How does a small antibody domain hold on to a helical surface where greasy leucines and methionines lie among charged arginines and glutamates? It has to cover the hydrocarbon while leaving the polar groups either a partner or access to water. That is the problem posed by this site on a DUF922 domain-containing protein from Pseudomonas, and the binder here is a nanobody (VHH).

Target sequence: MRGIWLLLALTPLALAAEPVSSTVREQHYLVYGRTIEEIRRSIGERSPVRNAHSAFGGATETHYSASYRLVPVAETQCLLKDAAVKAESVVTLPQLAPGTLPPAVSAEWRRYYLALRAHEYQHVESARASARVAQQWLAGLQLSGPCHAARPRVRAAIEARIRMLDERDRLLDSMTDHGRSQGAELDLRIR

Starting nanobody: QVQLQESGGGLVQAGGSLRLSCAASGTDISKYAMGWYRQAPGKQREWVAGITNDGYPMYADFVKGRFTISRDNAKNTVFLQMNSLKPEDTAVYYCNRFEPGKPARDIPWGKGTQVTVSS

Folding the sequences together gives this model.
Amino acid sequence: MRGIWLLLALTPLALAAEPVSSTVREQHYLVYGRTIEEIRRSIGERSPVRNAHSAFGGATETHYSASYRLVPVAETQCLLKDAAVKAESVVTLPQLAPGTLPPAVSAEWRRYYLALRAHEYQHVESARASARVAQQWLAGLQLSGPCHAARPRVRAAIEARIRMLDERDRLLDSMTDHGRSQGAELDLRIR
Amino acid sequence: QVQLQESGGGLVQAGGSLRLSCAASGTDISKYAMGWYRQAPGKQREWVAGITNDGYPMYADFVKGRFTISRDNAKNTVFLQMNSLKPEDTAVYYCNRFEPGKPARDIPWGKGTQVTVSS
Repeated sequence: MRGIWLLLALTPLALAAEPVSSTVREQHYLVYGRTIEEIRRSIGERSPVRNAHSAFGGATETHYSASYRLVPVAETQCLLKDAAVKAESVVTLPQLAPGTLPPAVSAEWRRYYLALRAHEYQHVESARASARVAQQWLAGLQLSGPCHAARPRVRAAIEARIRMLDERDRLLDSMTDHGRSQGAELDLRIR
Repeated sequence: QVQLQESGGGLVQAGGSLRLSCAASGTDISKYAMGWYRQAPGKQREWVAGITNDGYPMYADFVKGRFTISRDNAKNTVFLQMNSLKPEDTAVYYCNRFEPGKPARDIPWGKGTQVTVSS
């Protein structure tokens, strides 16, 4: 095992209980309406979560970061120490303004909100698990050569790992249609 | 042309197990994420599980550890191992191939396999 190769570690032992520094924060935006159609329209008008074509009910934005030290242990040998990877997630969800609603509308809003929140927290749980696995991967890196030669290779490996984690977060939304195939869509038939 | 063929469905008693397969042709699935969906009579199609091209699994909450998605790229096949089956799992099961950035309408679907769980 020479060079900055990622050794195939036997990762079934890799399940640490939790990453210590991963965090989640929840934030809300107000929406209005007394009918499901009005509430859906209010989400479309007020949601801060958009692309060029659509507004979405909620989102989870995760920032992954890694820290480590490179310690020279010989002229041609470098050790990576103090590996940590964390995920910092921000969950954005709608909040229906207070008011009296028809019971069927109120029940549908609650069902939708819980389904949407569960979808967004699936991103959070995926991110926490991914950070834990990435930390174990980083801590297990075998380096060769002096630290100055290893540093750009370690940086590139971390950047590639983070791009992979970001892609997994996007894939979850693609597979679930942003949670709609998990029930995160208002039923316009409800009156 | 990309074709997906689901198999392994059938009738099983509650608490039983089934293993679904999704054999692909006309494509090399090793480059793509794959997913399983189900649709019960009178319900919308719902996501069950997904797996990245490099084997990272993702599951719907209702799975609760009962199902395991896997892939064998050498056989161009994706699997869904279903354990502890419940009557609520009765549905037609579909697989799908995903490609980041492609419109949903261009993503191929399988024809489905019926799973029926009797009490």

All structures and binding outcomes here are computational predictions, not measurements, and experiments might tell a different story. Residues are numbered sequentially along each chain, not by an antibody scheme. Every change is in the nanobody, and each mutant is compared with the template, meaning the best design up to that point.

## Position 33

Q: A33, in CDR1, rests against the target's L171. What does A33G do?

A: The mutant scores below the template and is set aside. Glycine hardly reaches L171, and although some contacts form elsewhere, the binder's M58 loses L171 and its W47 loses the target's M175. The alanine methyl group probably helps fill out this hydrophobic patch.

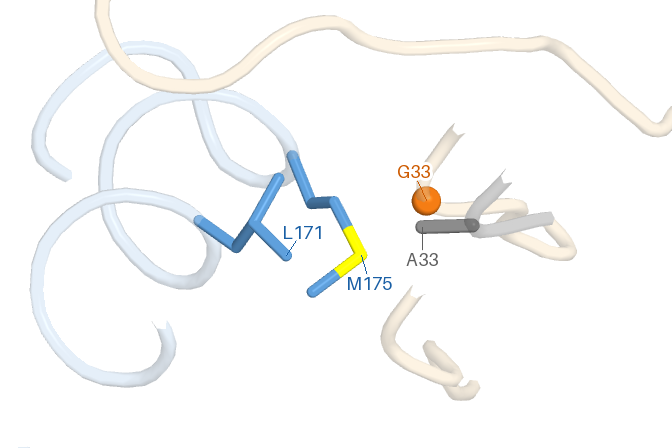
A33G beside target L171 and M175, with the old side chain in gray, the new one in orange and target residues in blue. Here and below, any dashes link polar atoms that lie close in one sampled model; the text goes by what most predictions agree on, which may be fewer bonds.

## Position 50

Q: G50, in CDR2, only grazes the target's M175. How does G50L fare?

A: It is predicted to bind far worse, and the model finds no reliable placement for the nanobody. With no new contacts to read, the reason is a guess: there may be no room for a side chain this large.

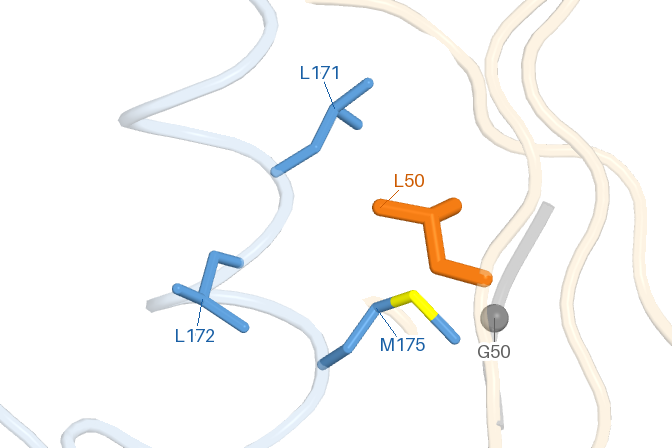
G50L, with target L171, L172 and M175.

## Position 56

Q: Y56, in CDR2, lies against the target's R168. What follows from Y56E?

A: The change is expected to reduce affinity, so tyrosine stays. Glutamate does form a salt bridge with R168, and the backbone of binder K102 gains a hydrogen bond to target S174. An ion pair that competes with water may be worth less than a flat ring laid against the arginine.

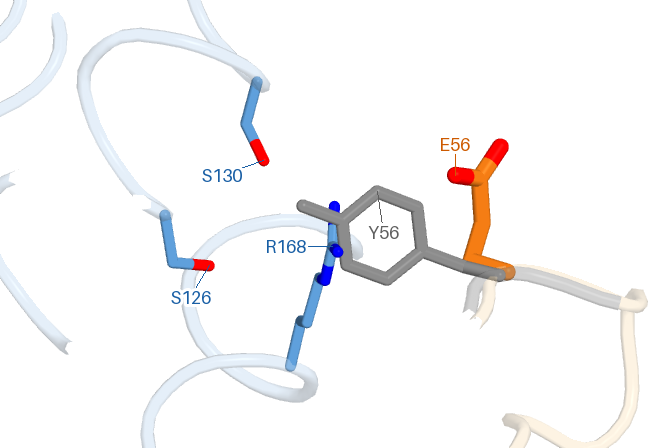
Y56E, with target S126, S130 and R168.

## Position 98

Q: F98, in CDR3, touches the target's M175. What is the effect of F98V?

A: This mutant scores above the template and replaces it. Valine contacts S174 as well as M175, and the binder's P100 now reaches the target's L171. A compact hydrophobic side chain likely lets the loop settle more snugly against the helix.

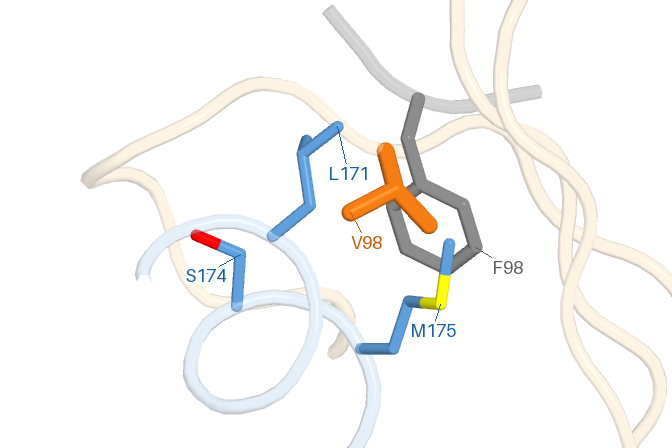
F98V, with target L171, S174 and M175.

## Position 98 again

Q: The template's V98 sits against target S174 and M175. What happens with V98Q?

A: Glutamine is predicted to weaken binding, and valine is kept. Q98 touches L171 and M175, but the binder's P100 loses L171, and its W47 loses a backbone hydrogen bond with target S181. A longer, polar side chain seems a poorer match for this greasy spot.

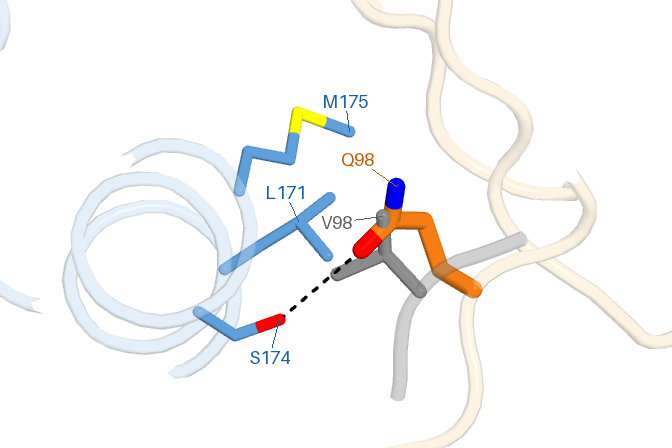
V98Q, with target L171, S174 and M175.

## Position 100

Q: P100, in CDR3, contacts the target's E167 and L171. How does P100A compare?

A: It is expected to enhance affinity, and the template becomes F98V/P100A. Alanine keeps L171 and exchanges E167 for the target's R170. Removing the proline ring may free the backbone to follow the helix more closely.

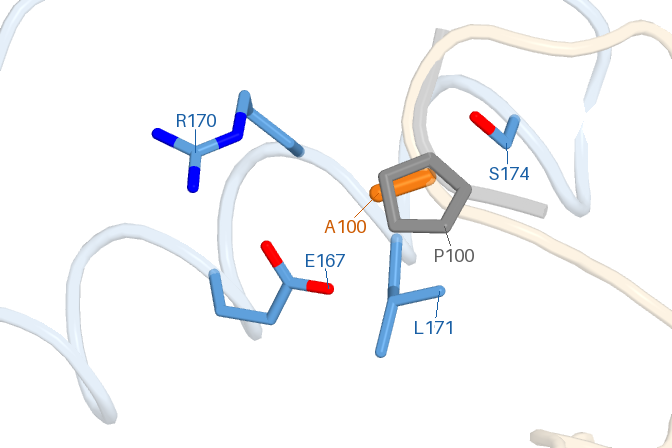
P100A, with target E167, R170, L171 and S174.

## Position 102

Q: K102, in CDR3, just brushes the target's S174. What does K102R bring?

A: The mutant scores about level with the template, which stays as it is. Arginine is equally peripheral, so the choice between two positive side chains probably matters little. Elsewhere, binder A100 loses target R170, and binder R105 comes near the like-charged target R180, with no clear net effect.

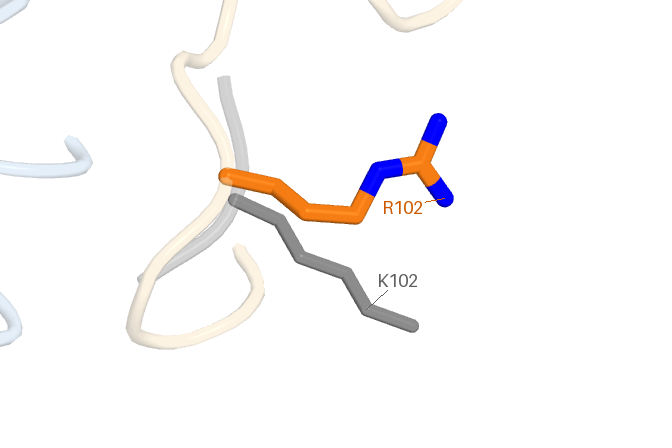
K102R, with no target residue near enough to be drawn.

## Position 59

Q: The backbone of Y59, in CDR2, forms a hydrogen bond to the target's Q122. What comes of Y59W?

A: Predicted binding is essentially unchanged, and tyrosine remains. Tryptophan makes the same hydrogen bond. Since the main chain supplies it, the kind of ring attached seems to be of little consequence.

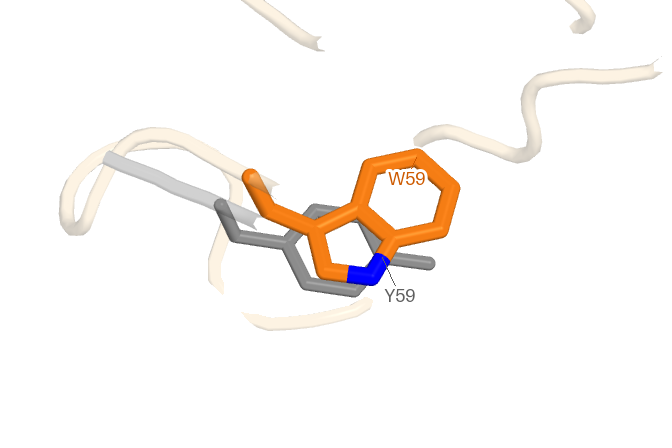
Y59W, with no target residue close enough to appear.

## Position 104

Q: A104, in CDR3, makes only glancing contact with target S174 and M175. What does A104S do?

A: It is expected to leave affinity about where it was, and is not carried forward. Serine only skims the target's D177, in a loop. The added hydroxyl apparently finds no firm partner at this edge of the interface.

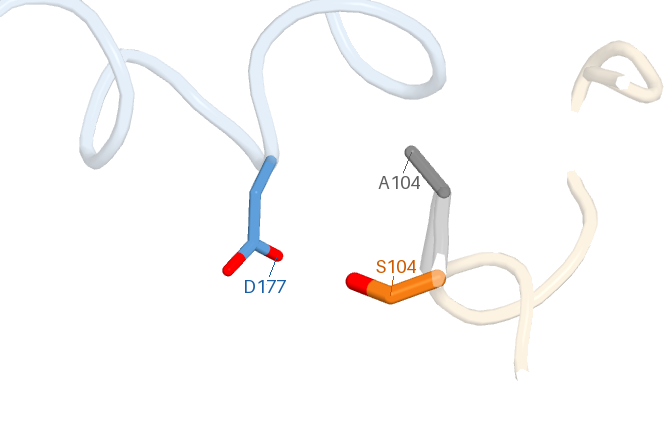
A104S near target D177, with the old binder laid onto the new pose.

## Position 52

Q: T52, in CDR2, lightly touches the target's R168 and L171. How does T52Q fare?

A: The mutant scores far below the template and is dropped. Yet glutamine lies against both residues and hydrogen-bonds to the backbone of R168, while binder Y56 gains target S126 and A129. These contacts do not explain the result. Fitting the longer side chain may carry a cost in strain or lost hydration.

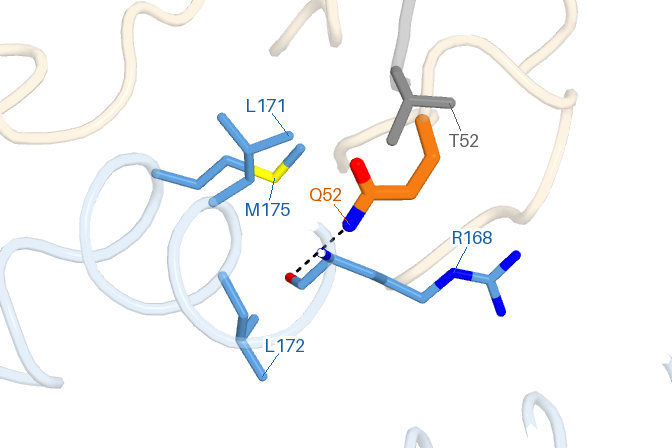
T52Q, with target R168, L171, L172 and M175.

## Position 54

Q: D54, in CDR2, forms a salt bridge with the target's R168. What is the effect of D54E?

A: It is predicted to bind worse, so aspartate stays. Glutamate leans on the target's M164 and the salt bridge is gone. The charge is the same, but one extra methylene probably carries it out of position.

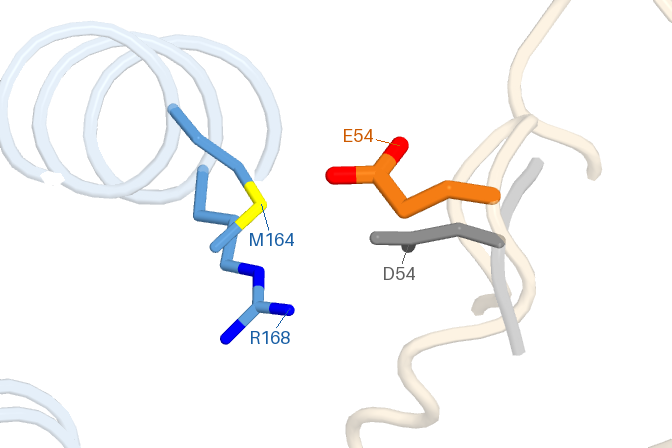
D54E, with target M164 and R168.

## Position 50 again

Q: G50 still has only faint contact with the target's M175. What happens with G50D?

A: Aspartate is predicted to weaken binding greatly, and again no trustworthy complex emerges. A hydrophobic and a charged side chain have now fared alike, which suggests that the shared problem is space. Burying a charge could add to it. Glycine is retained.

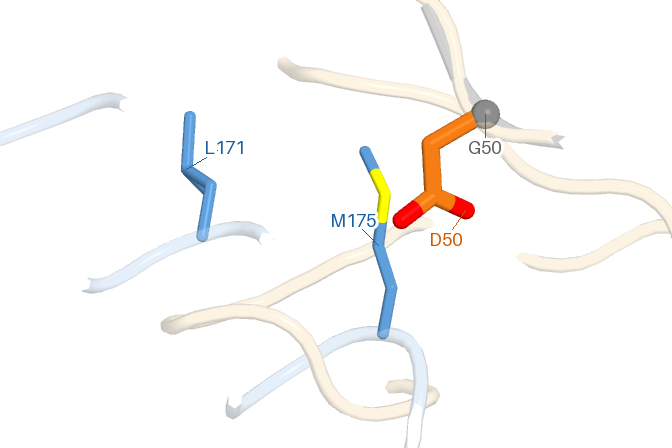
The G50D mutant laid onto the earlier design's pose, with target L171 and M175.

## Position 58

Q: M58, in CDR2, lies against the target's L172 and M175. What follows from M58E?

A: A large drop in affinity is expected, and the template is unchanged. The model cannot settle on a binding arrangement. Most likely a carboxylate is costly here, because it must shed water to face two nonpolar side chains that offer nothing in return.

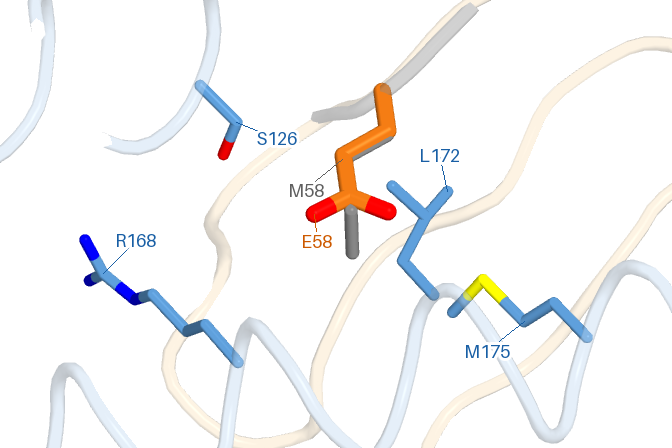
The M58E mutant laid onto the earlier design's pose, with target S126, R168, L172 and M175.

## Position 56 again

Q: Y56 continues to rest on the target's R168. How does Y56H compare?

A: The two score about the same, and the template keeps tyrosine. Histidine also lies against R168 and adds a hydrogen bond to it. Set beside the glutamate result, this suggests that a flat ring matters more here than a polar link to the arginine.

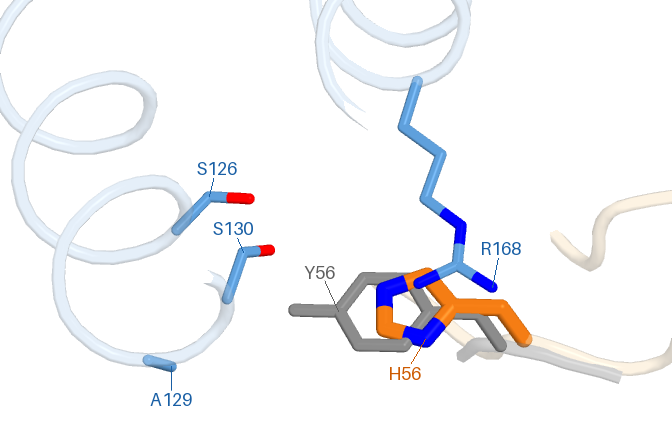
Y56H, with target S126, A129, S130 and R168.

## Another change at 58

Q: With M58 in contact with target L172 and M175, what does M58F do?

A: Phenylalanine is predicted to strengthen binding, making M58F/F98V/P100A the template. The ring keeps both contacts and extends to the target's S126, while binder D54 gains contact with target M164. A broad, rigid, nonpolar side chain probably spans the neighbouring helices better than methionine does.

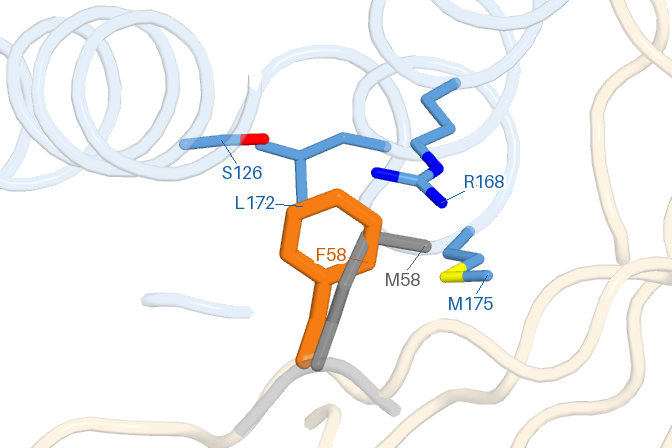
M58F, with target S126, R168, L172 and M175.

## Position 58 revisited

Q: F58 touches the target's S126, L172 and M175. What comes of F58L?

A: The mutant is predicted to bind far worse, so phenylalanine stays. Leucine holds only M175, and binder D54 loses target M164. Being hydrophobic is apparently not enough: the shorter, branched side chain seems to lack the reach that takes both methionine and phenylalanine to L172.

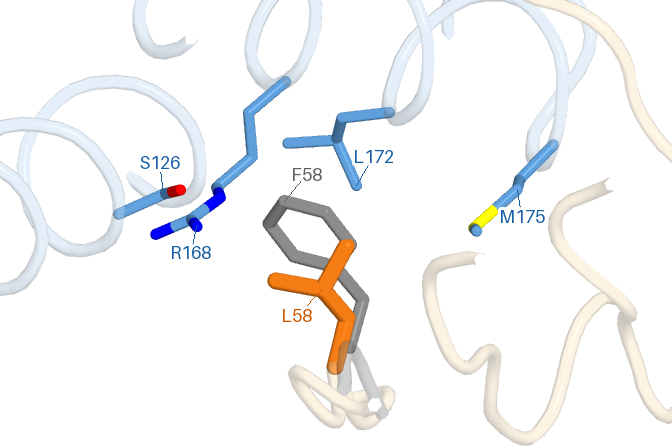
F58L, with target S126, R168, L172 and M175.

## The resulting design

The best design overall carries M58F/F98V/P100A. It scores far above the starting nanobody, and its interface is modelled with confidence.

Final sequence: QVQLQESGGGLVQAGGSLRLSCAASGTDISKYAMGWYRQAPGKQREWVAGITNDGYPFYADFVKGRFTISRDNAKNTVFLQMNSLKPEDTAVYYCNRVEAGKPARDIPWGKGTQVTVSS

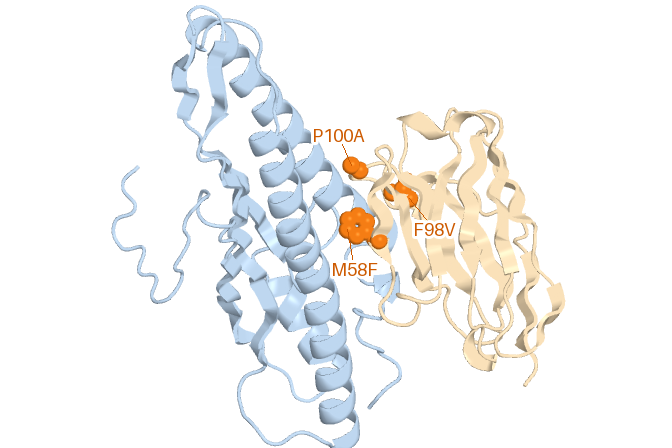
The whole final complex, with the target in pale blue, the binder in pale orange and the side chains that differ from the start as orange spheres.

## What this target wants

The predictions favor close, nonpolar cover for the target's L171, L172 and M175. On the binder, that means a broad aromatic side chain at 58, a compact hydrophobic one at 98, and alanines at 33 and 100. The framework residues W47 and Y37 also meet this patch, though neither is varied here.

Around that core, the target's R168 is best served by a short acid at binder position 54 and a flat ring, tyrosine or histidine, at 56. In the final model, the binder's backbone also forms hydrogen bonds to target Q122, S174 and S181, and its K64 pairs with target E125. Positions 59, 102 and 104 tolerate the conservative changes tried, without predicted gain.

The predictions argue against replacing G50 with a bulky or charged residue, putting glutamine at 52 or 98, putting glutamate at 54, 56 or 58, or trimming 58 to leucine and 33 to glycine. Throughout, they favor side chains that fit the available space over those that merely add a hydrogen bond or a charge.